# Mutations in a minibinder against a thioredoxin-like protein

Target, a thioredoxin-like protein from Bilateria: MSYMISHLENGWQVDQAILSEEDRVICIRFGHDWDPTCMKMDETLFGIAERVKNFCVIYLVDITQVPDFNKMYELYDPCTVMYFFRNKHIMIDLGTGNNNKINWPMEDKQEMIDIIETVYRGARKGRGLVVSPKDYSTKYRY

Starting design, a 64-residue minibinder: SEPEAIRNFARLLKEGRKSREGFRNLQEAFEYYQKSGLVSPEVKERMKEAYKEVAKEYLARYLQ

This is the structural model for those sequences.
């Protein structure tokens, strides 16, 4: 039985989700469920949700239905994944030049788990910026 | 040609409603035509609107 991932339907729900967890990373995918890039990313997220549930909660947000964050987070890519911990946006150095988000369809499940674990461990130590275990500079440059 | 692209996409829209494999083929064609110079901007937009409808049906049927 697959783990269901909840949608956040408005800006209030996004704010509450980011505040909701004392000890888990909040992972938000911004985009559209129908978008091909999002569908590839969402397949990865659906595939790992159960495996990461003890340290990460995953949400989906439609950027047309919930436009509140588009300018602030520059949500102009088809797919954007961001991480939050204890009401704080956690940046990650992926080697791409954009530490704020993952904006490509990460199809490797273990790579995504490794990133989330890295975010979790760093954020628990009070870090606002972590370094990805894998360098993506040769494949994706911002 | 643009008429051939339109016919091919229409066929793939029908197949995309029928199965997961059909939908993956539709998705690949959608991405291809959106990036290509084979169809006009107006046709790209029409393809996008039709694709969205099939994608929403697919998600409702197969990804709960």
């Amino acid at each position: 039985m697959s783990y269901m991932i909840s949608h956040l339907e408005n800006g209030w729900q996004v704010d509450q989700a980011i505040l909701s967890e004392e000890d888990r990373v909040i992972c938000i995918r911004f985009g559209h469920d129908w978008d091909p890039t999002c569908m590839k990313m969402d397949e990865t997220l659906f595939g790992i949700a159960e495996r990461v549930k003890n340290f990460c909660v995953i949400y989906l947000v439609d950027i047309t239905q919930v436009p509140d964050f588009n300018k602030m987070y520059e949500l102009y890519d088809p797919c954007t994944v961001m991480y939050f911990f204890r009401n704080k946006h956690i940046m990650i150095d992926l080697g791409t030049g954009n530490n704020n988000k993952i904006n490509w369809p990460m199809e490797d499940k273990q790579e995504m788990i490794d990133i989330i674990e890295t975010v979790y461990r760093g954020a628990r130590k009070g870090r606002g910026l972590v370094v990805s275990p894998k360098d993506y500079s040769t494949k994706y440059r911002y | 040609s643009e008429p051939e692209a339109i016919r091919n996409f229409a066929r793939l829209l029908k197949e995309g409603r029928k199965s997961r494999e059909g939908f993956r083929n539709l998705q690949e064609a959608f991405e291809y035509y959106q990036k290509s110079g084979l169809v006009s901007p107006e046709v790209k937009e029409r393809m996008k609107e039709a694709y969205k409808e099939v994608a929403k049906e697919y998600l409702a049927r197969y990804l709960q």

The target's site comprised loop residues Y3, D33, W34 and D35, helical residues P36, M39, K40, D42, E43 and F46, and strand residues R29 and L60. All structures and binding outcomes here were predicted, and none was measured.

At the start, the binder's helix 2 laid F23 against target M39, and Q27, F30 and E31 against target P36. From helix 3, K48, Y51, K52 and A55 gathered around target W34, while L59 met target D33 and M39.

## E31->G/A55->K

The E31->G/A55->K change seemed to hurt predicted binding. Binder E31 had touched target P36 and formed a salt bridge with K40, and binder A55 had rested on target W34. The variant could not be placed reliably. Glycine removes a charge and tends to loosen helices, and lysine may have crowded the tryptophan, but neither mutation was tested alone.

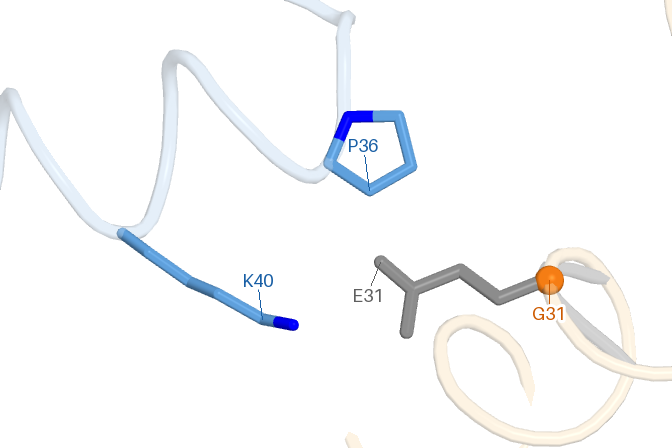
E31->G near target P36 and K40, overlaid on the earlier pose, with the old side chain gray, the new residue orange and target residues blue. These views use one predicted model apiece and draw its polar contacts as dashes; the text goes by what most predictions agree on, which may be fewer bonds.

## L59->V

Computed against the starting design, L59->V came out negative for binding. The leucine had reached from helix 3 to target D33 and M39; valine gave no dependable binding arrangement. Its shorter, beta-branched side chain may have fallen short of that surface or suited the helix less well.

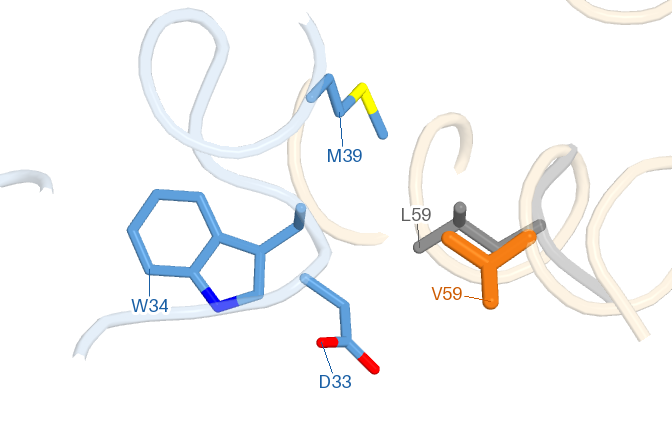
L59->V overlaid on the earlier pose, with target D33, W34 and M39.

## Y51->W/A55->Y

Predicted binding with Y51->W/A55->Y worsened. Binder Y51 had lain against target W34 and P36 and hydrogen-bonded to the W34 backbone, with binder A55 beside the same tryptophan. The variant's placement was uncertain. Losing the hydroxyl at 51 or adding bulk at either position could have spoiled the fit.

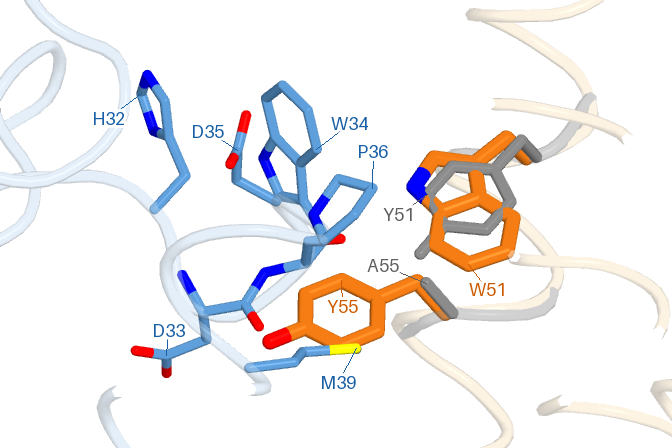
Y51->W/A55->Y superimposed on the earlier pose, beside target residues H32 to P36 and M39.

## Y51->V/L59->W

Carrying Y51->V/L59->W, the binder was predicted to interact more weakly than the starting design. No trustworthy complex emerged to show what became of the contacts with target D33, W34, P36 and M39. Valine could not supply the tyrosine's hydrogen bond, and tryptophan may have been awkward at 59, so either could have been responsible.

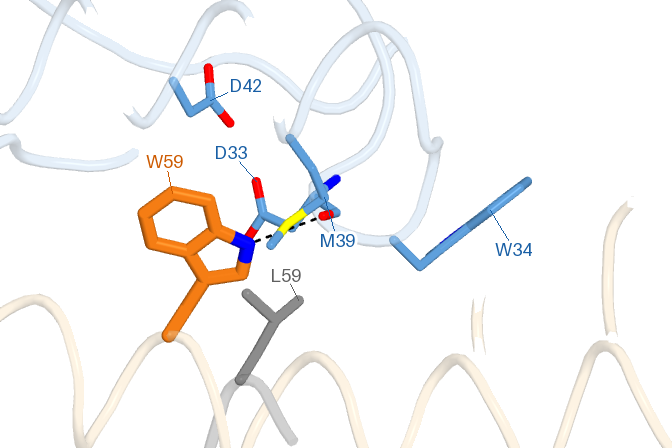
L59->W with target D33, W34, M39 and D42.

## Q27->V

The Q27->V change seemed to do little to predicted binding, and the starting design was retained. Glutamine and valine both leaned on target P36 from helix 2, suggesting that a small nonpolar side chain was enough to meet the proline ring.

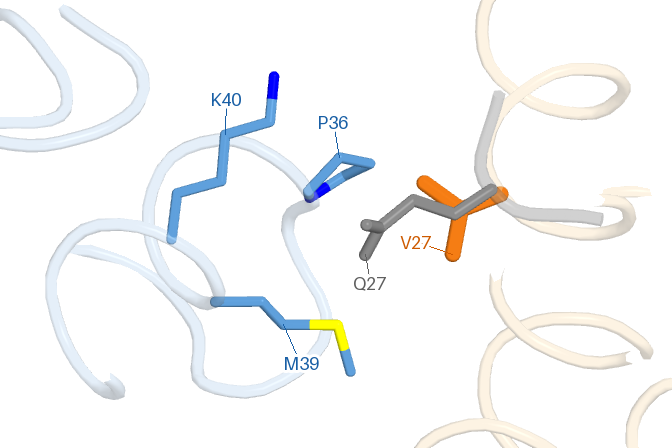
Q27->V with target P36, M39 and K40.

## Q27->D/L59->Y

Against the starting design, the computed outcome for Q27->D/L59->Y was negative. Binder Q27 had touched target P36, and binder L59 had touched target D33 and M39, but their replacements could not be located with confidence. A carboxylate may have been a poor neighbor for proline, or the rigid tyrosine ring a poor substitute for leucine.

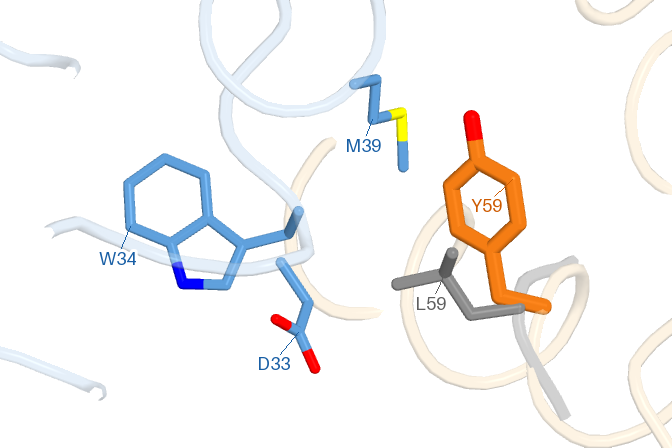
L59->Y laid over the earlier pose, near target D33, W34 and M39.

## F23->K

Modelled binding with F23->K weakened. The phenylalanine on helix 2 had covered target M39, and with lysine the binder found no convincing position. Aromatic rings pair well with methionine, so putting a charge there probably removed a useful hydrophobic contact.

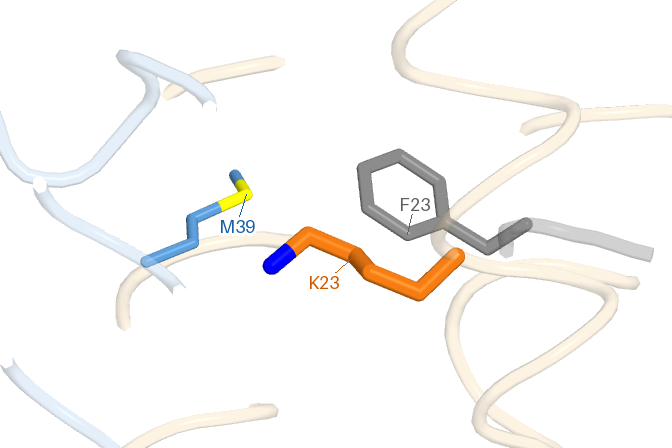
F23->K beside target M39.

## F30->S/Y51->W

With F30->S/Y51->W, the binder's expected interaction was weaker than the starting design's. Both original rings had contacted target P36, and binder Y51 had also held target W34. The new contacts were unresolved. Serine plausibly left the proline less covered, and tryptophan again removed the hydroxyl at 51, although Y51->W was never tried by itself.

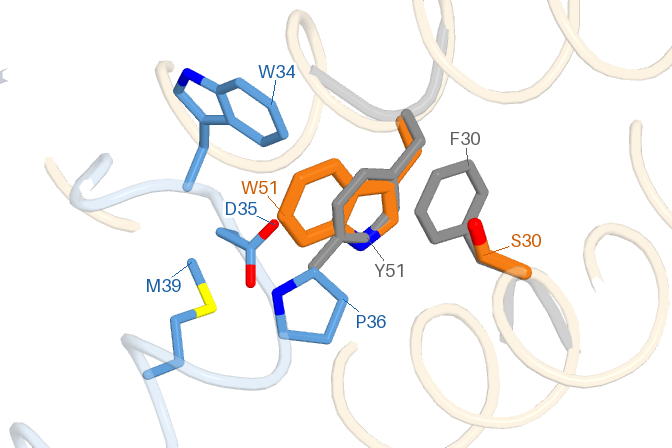
F30->S/Y51->W overlaid on the earlier pose, with target W34, D35, P36 and M39.

## R24->W/L59->R

The R24->W/L59->R change seemed to help predicted binding greatly, and this variant became the best design so far. On helix 2, R24 had only grazed target E43, whereas W24 lay against K40 and E43. On helix 3, R59 kept the leucine's contact with target D33, hydrogen-bonded to its backbone and formed salt bridges with D33 and D42, despite the nearby positive charge of target R29.

Elsewhere, binder R20 gained a salt bridge and binder Y58 a hydrogen bond, both to target E43. Binder A55 picked up target M39, while binder Y51 lost target P36. Arginine appeared to suit the acidic patch, and tryptophan offered a broad face to the carbon stems of two charged residues, but their contributions could not be separated.

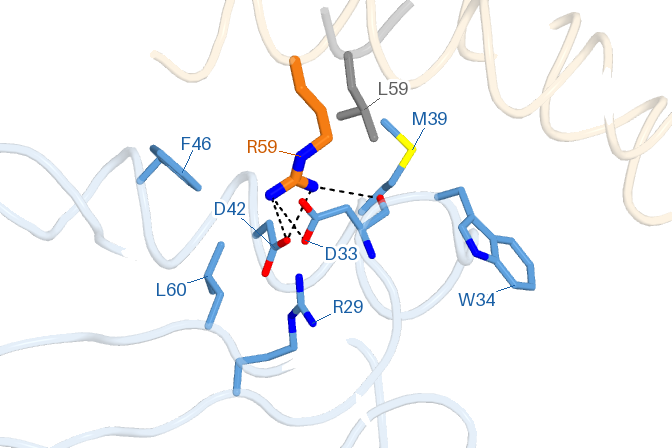
L59->R among target R29, D33, W34, M39, D42, F46 and L60.

## Y58->Q/L63->K

Computed against the best design so far, Y58->Q/L63->K was strongly negative for binding. Binder Y58, on helix 3, had pressed against target M39 and E43 and hydrogen-bonded to E43. Binder L63, in the terminal loop, had rested on target E43 and F46. The variant had no reliable docked position, perhaps because both mutations traded hydrophobic surface for flexible polar side chains.

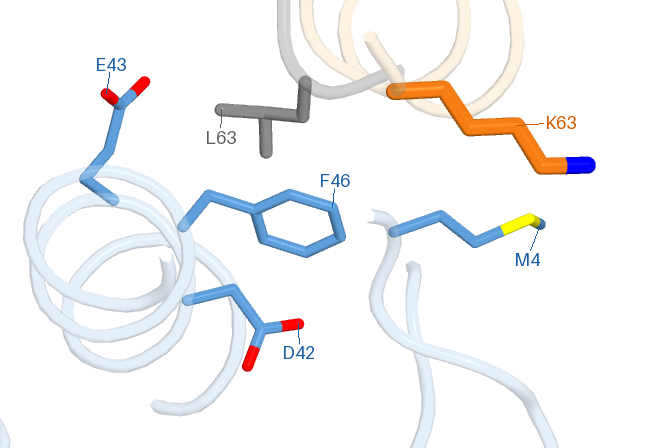
L63->K superimposed on the earlier pose, with target M4, D42, E43 and F46.

## L38->A

Predicted binding with L38->A held about level, and the mutation was not carried forward. Neither side chain at this binder loop position made a persistent contact with the target, which probably explained the indifference.

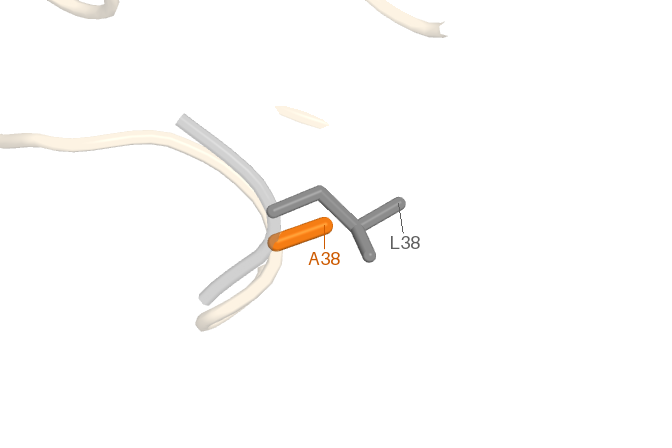
L38->A, with no target residue near enough to be drawn.

## Q27->V on the R24->W/L59->R background

Carrying Q27->V, the binder formed a stronger predicted interaction than the best design so far, and the mutation was kept. Position 27 still touched target P36. The differences lay elsewhere: binder E31 regained its salt bridge with target K40, binder Y51 returned to target P36, and binder A55 left target M39.

Valine may have let the helices settle differently once W24 and R59 were present. Its own contact did not explain why it helped here after being neutral in the starting design.

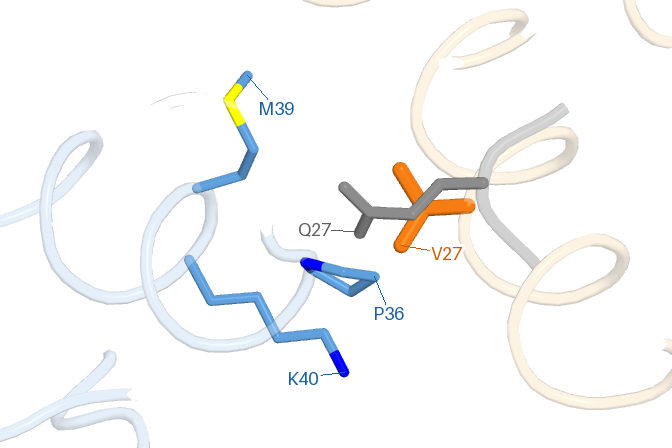
Q27->V beside target P36, M39 and K40.

## Y58->F

The Y58->F change appeared to hurt modelled binding relative to the new best design. Phenylalanine stayed on target M39 but lost both the packing and the hydrogen bond with target E43. Since only a hydroxyl was removed, this was fairly direct evidence that the polar tip of binder Y58 mattered.

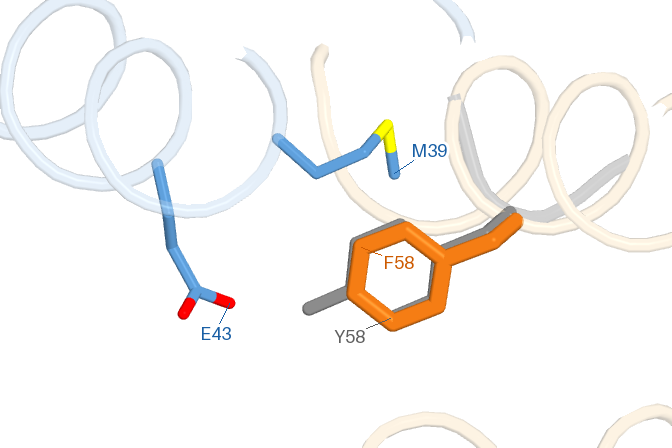
Y58->F with target M39 and E43.

## R20->S/Y51->H

Compared with the best design so far, R20->S/Y51->H had a sharply negative computed outcome. Serine on helix 2 gave up the salt bridge to target E43 and made no lasting contact. Histidine preserved the packing and backbone hydrogen bond with target W34 but no longer reached P36.

Binder E31 also lost its salt bridge to target K40, and binder R59 and L63 came away from target M39 and E43 respectively, though binder A55 gained M39. Keeping the hydrogen bond at 51 was apparently not enough to offset the missing charge pair, the smaller ring, or both.

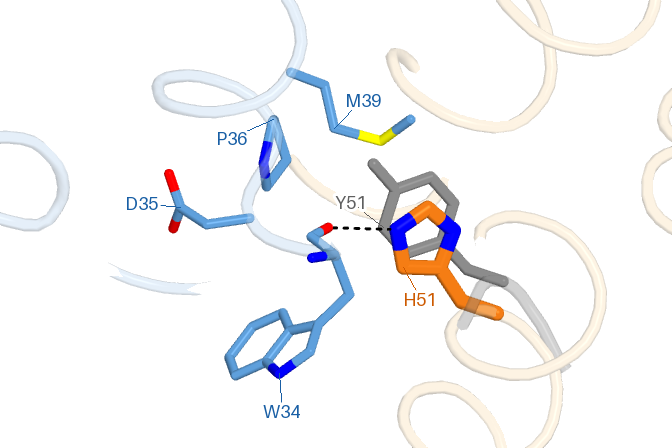
Y51->H with target W34, D35, P36 and M39.

## R59->H/Q64->Y

Predicted binding with R59->H/Q64->Y worsened greatly. Histidine touched target D33, M39 and F46 and hydrogen-bonded to D42, but lacked the arginine's salt bridges and its bond to the D33 backbone. At the binder's terminus, Q64 had only brushed target Y3 and F46, whereas Y64 settled on target M4. Binder L63 gained target D42, and binder Y58 lost its packing on target E43.

The likeliest reading was that a shorter, mostly neutral histidine served the acidic pair poorly, although a cost from Y64 could not be excluded.

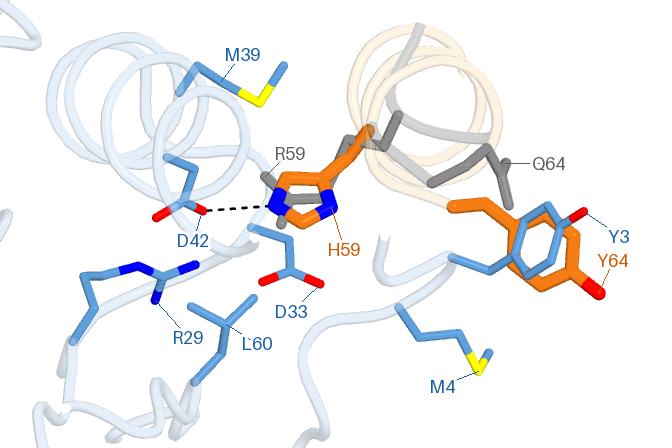
R59->H/Q64->Y with target Y3, M4, R29, D33, M39, D42 and L60.

## W24->L/A55->I

With W24->L/A55->I, the binder's modelled interaction was far weaker than that of the best design so far. Binder W24 had spanned target M39, K40 and E43, and leucine held none of them consistently. Isoleucine at 55 kept target W34 and added M39. Meanwhile binder E31 lost its salt bridge to target K40, binder Y51 left target P36, and binder R59 lost its bond to the target D33 backbone.

Leucine may have been too small to bridge the gap, or isoleucine may have nudged helix 3 out of place.

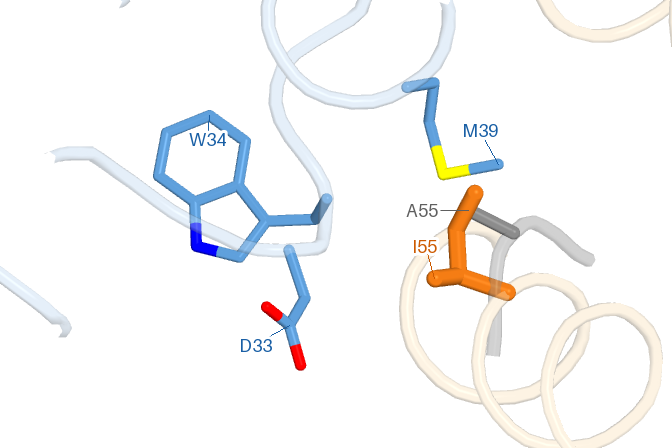
A55->I with target D33, W34 and M39.

## R24->W/Q27->V/L59->R and the target's preferences

The best design overall carried R24->W/Q27->V/L59->R. It ranked far above the start in predicted binding, and its interface was modelled with confidence.

Final sequence: SEPEAIRNFARLLKEGRKSREGFWNLVEAFEYYQKSGLVSPEVKERMKEAYKEVAKEYRARYLQ

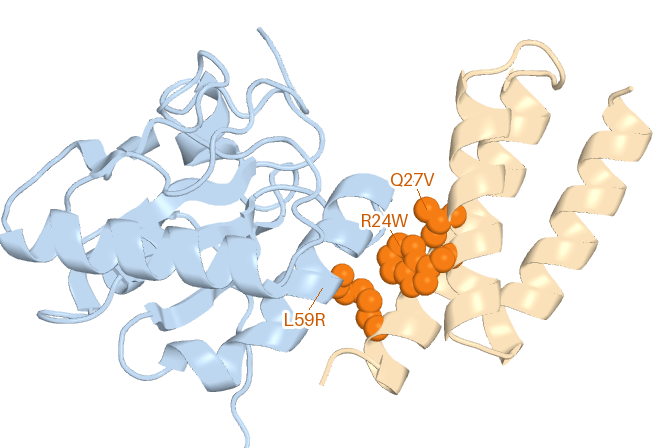
The whole final complex, with the target pale blue, the binder pale orange and the side chains changed by R24->W/Q27->V/L59->R as orange spheres.

The predictions favored a binder that covered target W34, P36 and M39 with nonpolar surface. On the binder, that meant phenylalanine at 23 and 30, a broad tryptophan at 24, and tyrosine at 51 to reach both the target's W34 backbone and P36. Valine at 27 helped once W24 and R59 were in place. Alanine remained the safest choice at 55, although larger residues were only tried alongside other mutations.

Around that center, the predictions favored partners for the target's charges: binder R59 for target D33 and D42, binder R20 and the Y58 hydroxyl for target E43, and binder E31 for target K40, with binder L63 covering target F46 at the edge. The clearest things to avoid, each tested alone, were lysine at 23, phenylalanine at 58 and valine at 59. Paired mutations also argued, less directly, against shrinking the binder's interface rings, adding bulk at 55, or giving up the arginines that faced the target's acidic residues.